# Mutations in a minibinder against an AMMECR1 domain-containing protein

Target, an AMMECR1 domain-containing protein from Tremellomycetes (possibly one domain of it): MTPSTDSESQCTSLHAIYCFDVLVAHHGKRQPMPPPFDNADVSFALFVTWDTTSRLRSDNKPSLRGCIGTFSPYPLSKGLKEYALIAALQDHRFSPIKKSEMSSLICGVSLLTPFIPISDPLDWTPGIHGIHITFPDPSSSNSSSHSTPHPTSPNESTHEKPHRHRRTLSATYLPEVCLDQGWTREECILSAIQKAGCRGRVRVGDDVWNSLQVQVYESVKAKCTWDEYVKYVEARNS

Starting binder, 77 residues: MEETIEIDVTVDGDTKVRARIEPIREPDGRILERITLFDENGRALARFNAPIDQTEEKIKLAVALFLLLFFKDFFRR

Structure prediction before any mutation:
């Protein structure tokens, strides 16, 4: 049940090649190739990005041409087929991508696995798992309370102010952050607590630490240029 | 839930976006939440879908993840 599968194999250039072929096939009024990847039946949250080299950003990098996706998991064969076209043709920030633009495109695919709660806040692998933490804000009201001497009504035990005394703080890190910073898993969690807005000093074993709810996920991505797509298709047909 | 909801989301540091959440029906009959992000000037930044009936906290997570994944420069320190 943990997201411990090999994350590098879950999204490869073949996924982006497929998205490219979906768009090429659309313009050529044909069906796209069968998905060339093994996990076509596996469901992910997914995003398709089209960048273009025909108009560069001020930092001389390709500019965004379309990006649409979904956090609702879909089998990759269906989801990439649909979202490659939606991102290319129905991102209303941009005009639909025309056949004449194909040679300037770069396709990106980003997949996310479901968020899985873990009971031990350290039960994850830097570089493979992203983390999302939540915990009650320790600066909000505590329930050490105003105890009344005689709570006698049938609904006294519910003390109807629960919503006001518990504010939840949260923070999220991408999988690469812990590695890029050179942090241990403990340091990463402690950093996330600060990122969430908890100003006090927190140590492993403190009340904040013991109140953590931690979820893990994987975020994997790949991309493909037009030239890489063409080379793949030519090799396949030769 | 209201047909269209707008919320303000602030992610790590000072990045602020406005999110519009509206139900949509896809051609295959699925009903999803369409989320459109706007900058402070009202310009559309992005659009993506999410499962229906998301709590505000799940919507904020989805927005934060989208920005982290695709707008890394917003979070650079």
């Amino acid at each position: 049940m943990t997201p411990s599968t090999d994350s590098e194999s879950q999204c490869t250039s073949l996924h982006a090649i497929y998205c490219f072929d979906v768009l090429v096939a659309h313009h050529g009024k044909r069906q796209p190739m069968p998905p060339p990847f093994d996990n076509a039946d596996v469901s992910f949250a997914l995003f398709v990005t089209w960048d273009t080299t025909s108009r560069l950003r001020s930092d001389n990098k390709p500019s965004l041409r379309g990006c649409i996706g979904t956090f609702s998991p879909y089998p990759l064969s269906k989801g990439l087929k649909e979202y490659a076209l939606i991102a290319a043709l129905q991102d209303h920030r941009f005009s639909p991508i025309k056949k004449s633009e194909m040679s300037s495109l770069i396709c990106g695919v980003s997949l996310l696995t479901p968020f899985i709660p873990i009971s031990d806040p350290l039960d994850w692998t830097p570089g493979i798992h992203g983390i999302h933490i939540t915990f009650p804000d320790p600066s909000s009201s505590n329930s050490s309370s105003h105890s009344t001497p005689h709570p006698t009504s049938p609904n006294e035990s519910t003390h109807e102010k629960p919503h006001r005394h518990r504010r939840t703080l949260s923070a999220t890190y991408l999988p690469e952050v812990c590695l890029d910073q050179g942090w241990t898993r403990e340091e990463c969690i402690l950093s996330a607590i600060q990122k969430a807005g908890c100003r006090g000093r927190v140590r492993v074993g403190d009340d904040v630490w013991n109140s953590l709810q931690v979820q893990v996920y994987e975020s994997v991505k790949a991309k493909c240029t037009w030239d890489e797509y063409v080379k793949y298709v030519e090799a396949r047909n030769s | 839930m209201e047909e269209t909801i707008e919320i303000d989301v602030t992610v790590d540091g000072d990045t602020k976006v406005r999110a519009r959440i509206e139900p949509i029906r896809e051609p295959d009959g699925r009903i999803l939440e369409r989320i459109t992000l706007f900058d402070e000037n009202g310009r559309a930044l992005a659009r993506f879908n999410a499962p229906i009936d998301q709590t505000e906290e799940k919507i904020k997570l989805a927005v934060a993840l989208f920005l982290l994944l695709f707008f890394k420069d917003f979070f650079r320190r």

The binder's fourth strand pairs with the target backbone at Gly69 and Phe71. Its helix lies on a largely hydrophobic target surface that includes Phe47, Phe71, Leu112, Phe115 and Leu174, while polar contacts reach target Tyr74, Lys78, Tyr83, Glu176 and Lys195. All structures and effects described here come from computation, not experiment.

Each trial mutates the reference, the best binder so far, and is compared with it.

## Trial 1: D12E, R30K, L69Y

Binder Asp12 forms a salt bridge with target Lys195, Arg30 hydrogen-bonds to target Tyr74, and helix residue Leu69 rests on target Leu112 and Leu174. The mutations give a large predicted loss. Glu12 keeps the salt bridge, Lys30 bonds to target Ser72 instead, and Tyr69 leaves target Leu112 for Ser219 and Lys221. New polar contacts may not repay the lost hydrophobic packing.

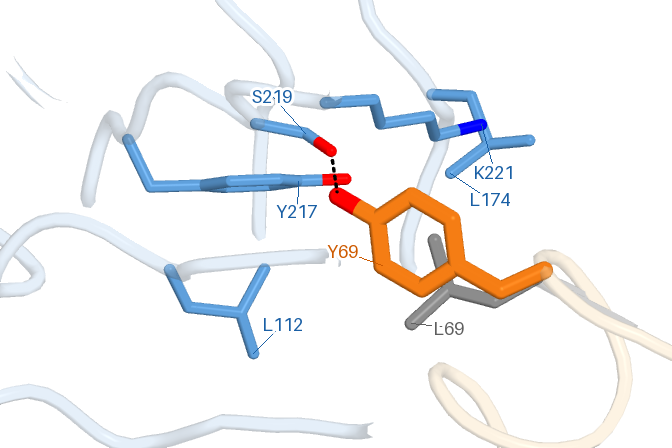
L69Y, with the old side chain gray, the new one orange, and target residues including Leu112, Leu174 and Ser219 blue. Here and below, any dashes link polar atoms that lie close in one sampled model; the text counts only contacts that most of the models share.

## Trial 2: E26D, N49L

Binder Glu26, on the second strand, hydrogen-bonds to target Tyr74 and Tyr83; Asn49, on the pairing strand, also bonds to the latter. Predicted binding is sharply reduced. Leu49 preserves the backbone pairing, but neither it nor the shorter Asp26 bonds to the tyrosines, which may explain the loss.

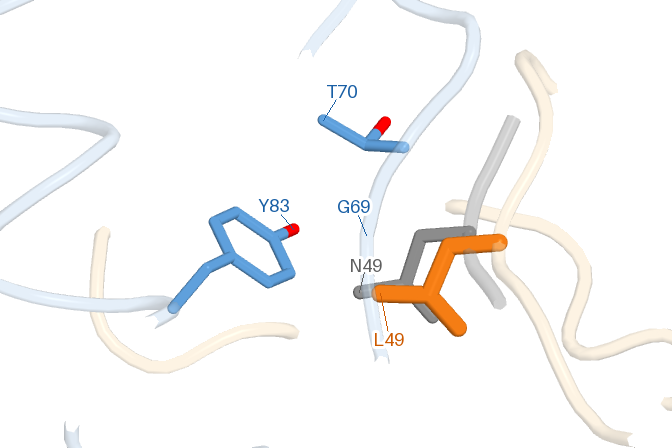
N49L beside target Gly69, Thr70 and Tyr83.

## Trial 3: E26V, L69D

Binder Glu26, partner of those tyrosines, becomes valine, and Leu69, against target Leu112 and Leu174, becomes aspartate. The pair is predicted to be strongly deleterious. No reliable binding pose emerges, although burying a charge among leucines is a plausible cost.

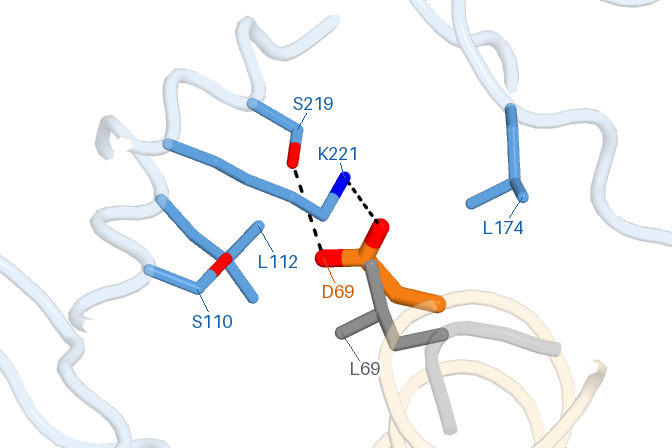
L69D with target Leu112, Leu174 and their neighbours.

## Trial 4: N49D, L61V, L65F

Binder Asn49 bonds to target Tyr83. In the helix, Leu61 contacts target Phe115 and His132, and Leu65 sits among target Phe71, Leu112, Phe115 and Tyr217. This variant comes out far behind in the prediction. Its placement is uncertain, so a poor fit of the reshaped helix face is only a conjecture.

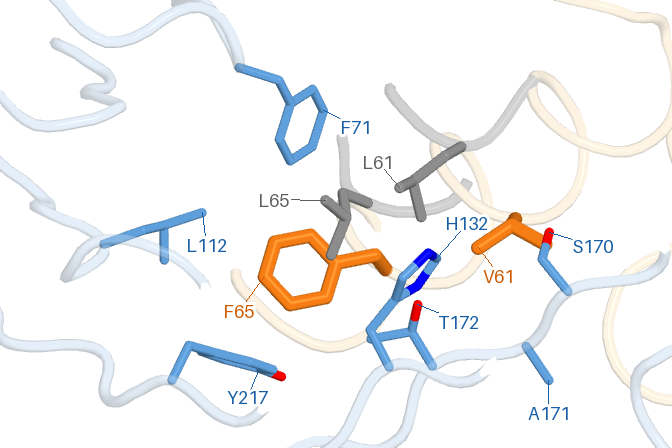
L65F and L61V near target Phe71, Leu112, His132 and Tyr217.

## Trial 5: E26N, R47I, A64N

Binder Glu26 bonds to the tyrosines but lies near the like-charged target Glu82. Arg47 touches target Ile68 and bonds to the Gln90 backbone, while Ala64 has no stable contact. The combination is predicted to be beneficial and becomes the reference. Asn26 bonds to target Tyr74 and Glu82, Ile47 lies against target Ile68 and Arg93, and Asn64 gains no partner. Relieved repulsion and nonpolar packing could contribute, but neither is tested alone.

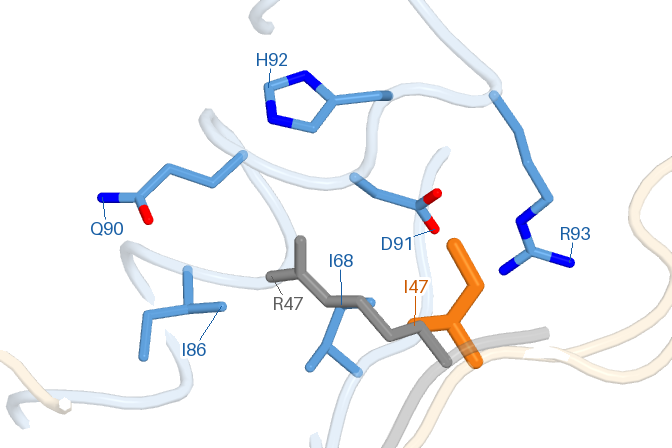
R47I with target Ile68, Gln90 and Arg93.

## Trial 6: N49D, P51E, L68F

Binder Asn49 bonds to target Tyr83, loop residue Pro51 meets target Phe71 and Ser72, and Leu68 contacts target Thr172 and Leu174. A large predicted loss follows. Asp49 keeps its bonds, but Glu51 loses target Phe71 and Phe68 trades target Thr172 for Lys195. The salt bridge from binder Asp28 to target Lys78 also disappears, suggesting a cost spread across the interface.

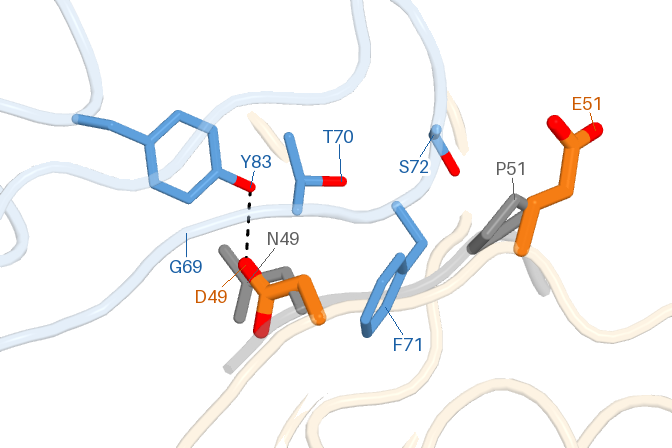
N49D and P51E along target Gly69 to Ser72, with Tyr83.

## Trial 7: K16R, N26E, I47R

Binder Lys16 has no lasting contact, Asn26 bonds to target Tyr74 and Glu82, and Ile47 touches target Ile68 and Arg93. Predicted binding is essentially unchanged, and the reference stays. Arg16 finds no partner, Glu26 again lies near target Glu82, and Arg47 regains its bond to target Gln90. Reversing two mutations of trial 5 thus costs little here, which weakens the explanations offered for that gain.

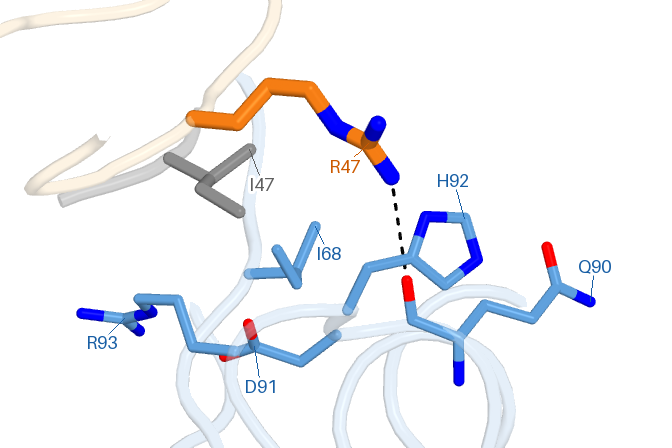
I47R near target Ile68, Gln90 and Arg93.

## Trial 8: P27N, L32S, E57L

These binder residues make only glancing contacts: Pro27 with target Glu82, Leu32 with target Thr70, Ser72, Tyr74 and Tyr83, and Glu57 with target Thr168. Their replacement is predicted to be highly deleterious, and no dependable pose is found. The contacts do not explain this; losing a loop proline and a strand leucine might destabilize the binder itself.

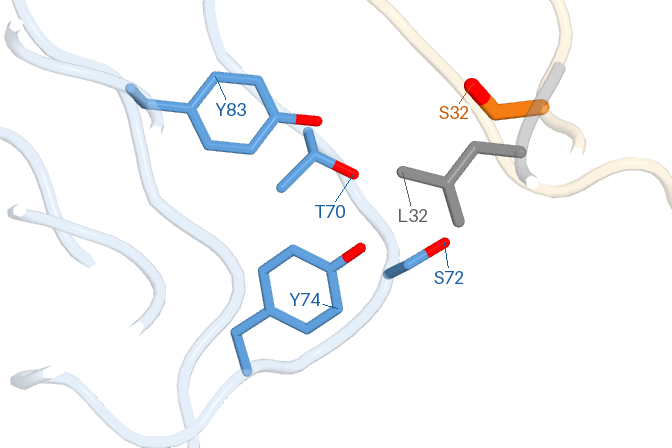
L32S with target Thr70, Ser72, Tyr74 and Tyr83.

## Trial 9: R30V, F70W

Binder Arg30 leans on target Tyr74, and helix residue Phe70 on target Phe47 and Ser110. The variant falls far behind in the prediction. Trp70 adds contacts with target Phe71 and Leu112 and a bond to Ser110, whereas Val30 disengages and binder Asp28 stops packing against target Lys78. Losses at this edge may outweigh the larger ring's contacts.

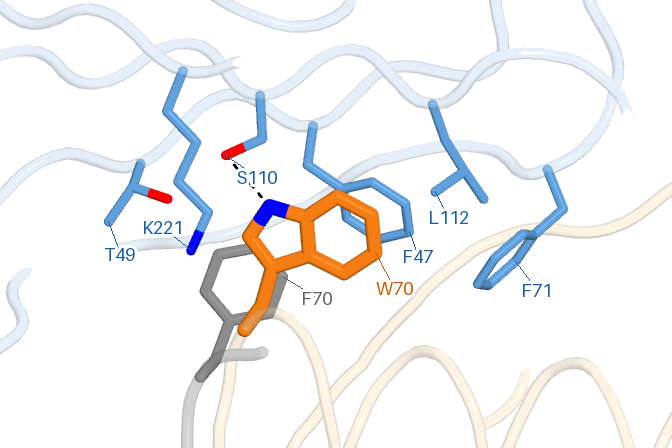
F70W among target Phe47, Phe71, Ser110 and Leu112.

## Trial 10: D12N, N49H, P51D

Binder Asp12 pairs with target Lys195, Asn49 contacts target Thr70 and Tyr83, and Pro51 touches target Phe71 and Ser72. Predicted binding is improved, and all three mutations carry forward. His49 retains the strand pairing and the bond to target Tyr83 while adding packing against that ring and target Ile68. Asp51 hydrogen-bonds to target Ser72. Together these probably outweigh the salt bridge that Asn12 gives up.

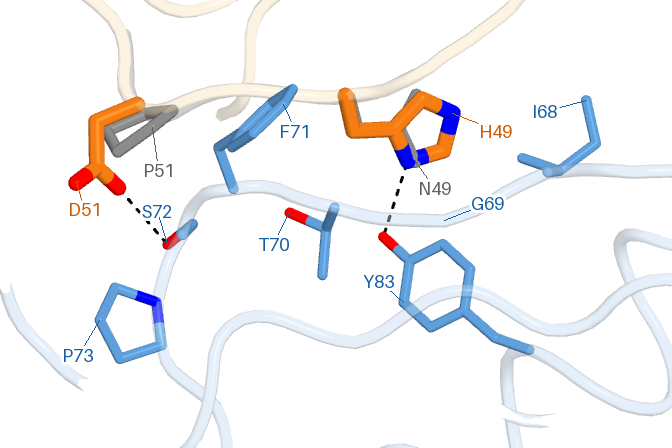
N49H and P51D beside target Ile68, Thr70, Ser72 and Tyr83.

## Trial 11: F48I, E57T, F70Q

Binder Phe48 contacts target Phe71, Glu57 grazes target Thr168, and Phe70 covers target Phe47 and Ser110. The result is a large predicted loss. The binder shifts, and although Ile48 reaches both target phenylalanines, Thr57 and Gln70 hold no stable contact. Removing two aromatic rings may loosen the hydrophobic centre.

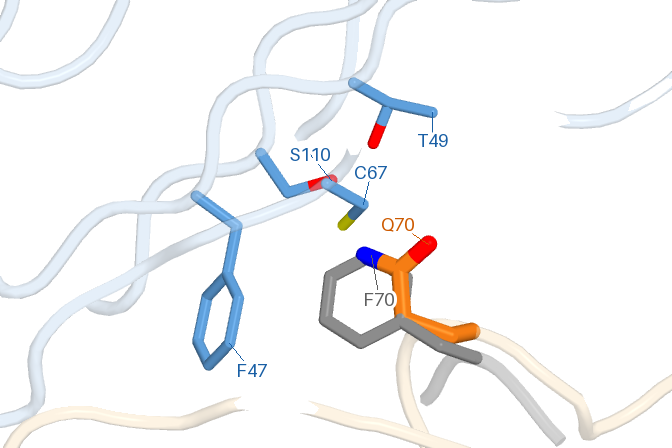
F70Q with target Phe47, Thr49, Cys67 and Ser110.

## Trial 12: E3R, P27M

In the binder's loops, Glu3 has no steady partner and Pro27 brushes target Glu82. Predicted binding is reduced, though less than in the earlier losses. Neither new side chain adds a contact. Other interactions rearrange, and binder Lys72 loses its salt bridge to target Glu176, so the effect may be indirect.

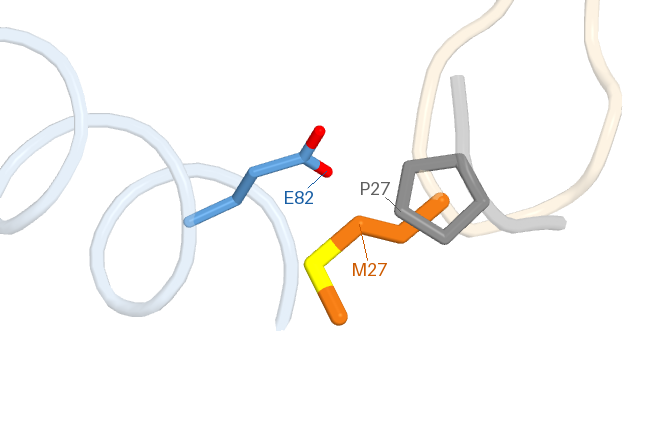
P27M next to target Glu82.

## Trial 13: A50V, I52P

Binder Ala50, on the pairing strand, only skims target Thr70 and Ser72, and Ile52 in the following loop makes no stable contact. The pair gives a predicted gain and becomes the reference. Val50 packs against target Phe71, while Pro52 remains without a partner. Binder Asn26, Pro27 and Asp28 gain contacts with target Tyr74, Ile86 and Lys78, respectively. Valine may fill spare room and proline may stiffen the loop, but their effects are not separated.

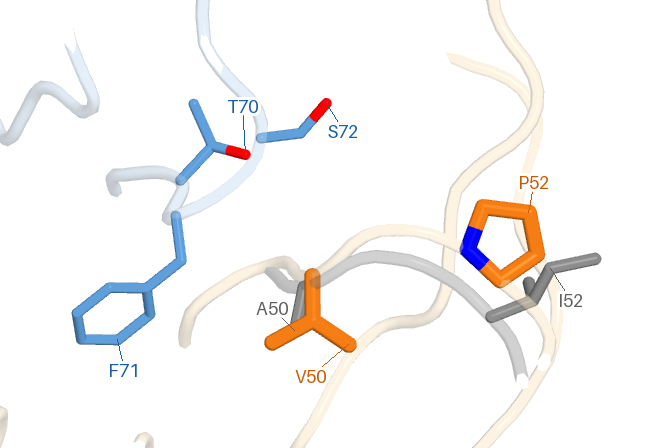
A50V and I52P with target Thr70, Phe71 and Ser72.

## Trial 14: A46E, D51V, L61Y

Binder Ala46 lightly touches target Arg93, Asp51 bonds to target Ser72, and Leu61 rests on target Phe115 and His132. Predicted binding is greatly reduced, and the complex cannot be modelled with confidence. Valine cannot make a side-chain hydrogen bond and tyrosine may crowd the helix face, but both explanations are tentative.

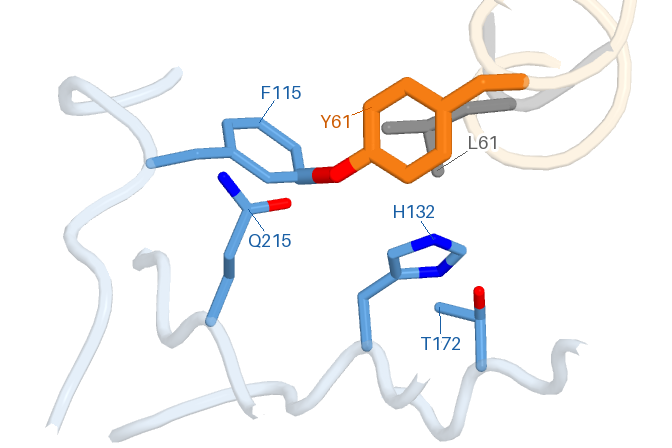
L61Y near target Phe115, His132, Thr172 and Gln215.

## Trial 15: N26I, I47V, L65E

Binder Asn26 now bonds to target Tyr74 and Tyr83, Ile47 contacts target Ile68 and Arg93, and Leu65 occupies the hydrophobic patch around target Leu112. The set is predicted to be severely deleterious. Ile26 forfeits the hydrogen bonds, Val47 loses target Arg93, and Glu65 loses target Leu112 and Tyr217. A carboxylate in nonpolar surroundings is a likely contributor.

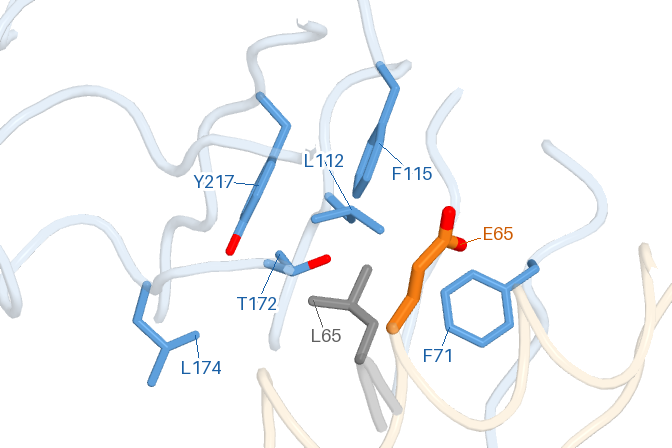
L65E among target Phe71, Leu112, Phe115 and Tyr217.

## Trial 16: L32F, V50S, L65A

Binder Leu32 grazes the surface around target Tyr74, Val50 meets target Phe71, and Leu65 spans target Phe71, Leu112, Phe115 and Tyr217. The design comes out far behind in the prediction. In a shifted pose, Phe32 has no stable contact, Ser50 leaves target Phe71, and Ala65 reaches only that ring. Lost hydrophobic bulk is a probable cause.

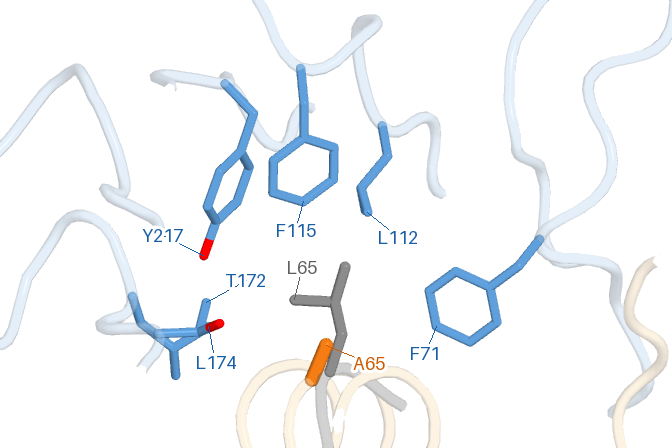
L65A with target Phe71, Leu112, Phe115 and Tyr217.

## Trial 17: F48A, V50W, L61S

Binder Phe48 and Val50 both touch target Phe71, and Leu61 contacts target Phe115 and His132. The mutations bring a large predicted loss. Ala48 and Trp50 still reach target Phe71, but Ser61 disengages, the binder moves, and its Asn26 loses both tyrosine bonds. Redistributing bulk may unseat the interface.

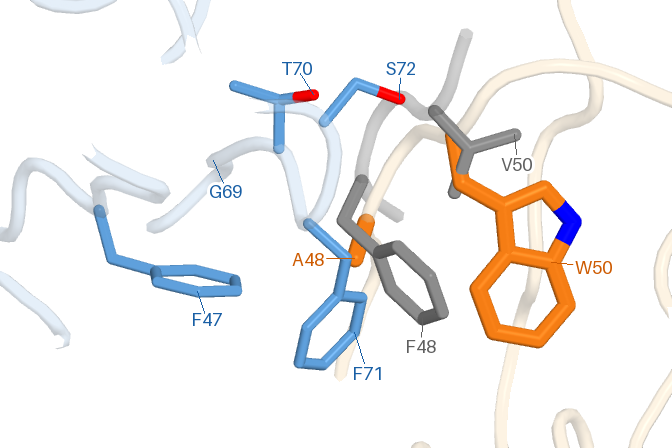
F48A and V50W beside target Phe47 and Gly69 to Ser72.

## The final design

The best design is the reference from trial 13: MEETIEIDVTVNGDTKVRARIEPIRNPDGRILERITLFDENGRALAIFHVDPDQTEEKIKLAVNLFLLLFFKDFFRR

It carries D12N, E26N, R47I, N49H, A50V, P51D, I52P and A64N. It comes out far ahead of the start in the prediction, with a confidently modelled interface.

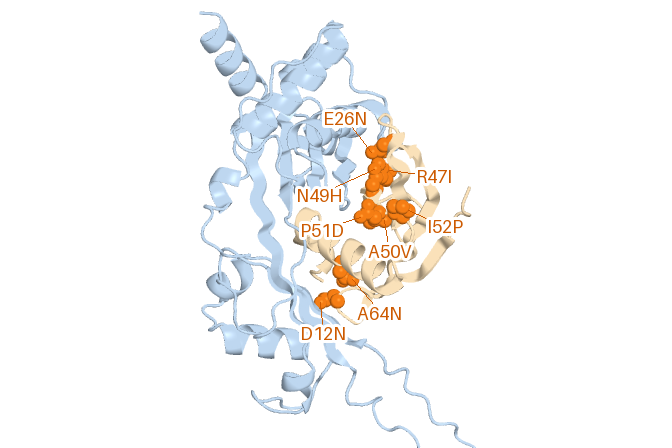
The final complex, with the target pale blue, the binder pale orange, and side chains that differ from the start as orange spheres.

## What this target wants from a binder

The predictions favor a binder strand paired with target Gly69 and Phe71. Along it, they favor histidine at 49, which both packs against and bonds to target Tyr83, with Phe48 and a compact Val50 against target Phe71, followed by a short polar residue at 51 for target Ser72. Binder position 26 suits a side chain that hydrogen-bonds to the target tyrosines, and position 47 appears to accept isoleucine or arginine.

On the binder helix, the predictions favor leucines at 61, 65, 68 and 69 and phenylalanine at 70, covering the hydrophobic surface alongside the untested Phe66. Every variant altering this face falls far behind, although each also carries other mutations. The predictions therefore argue against charge, polarity or marked size changes there, and more tentatively against replacing binder Pro27 or Arg30.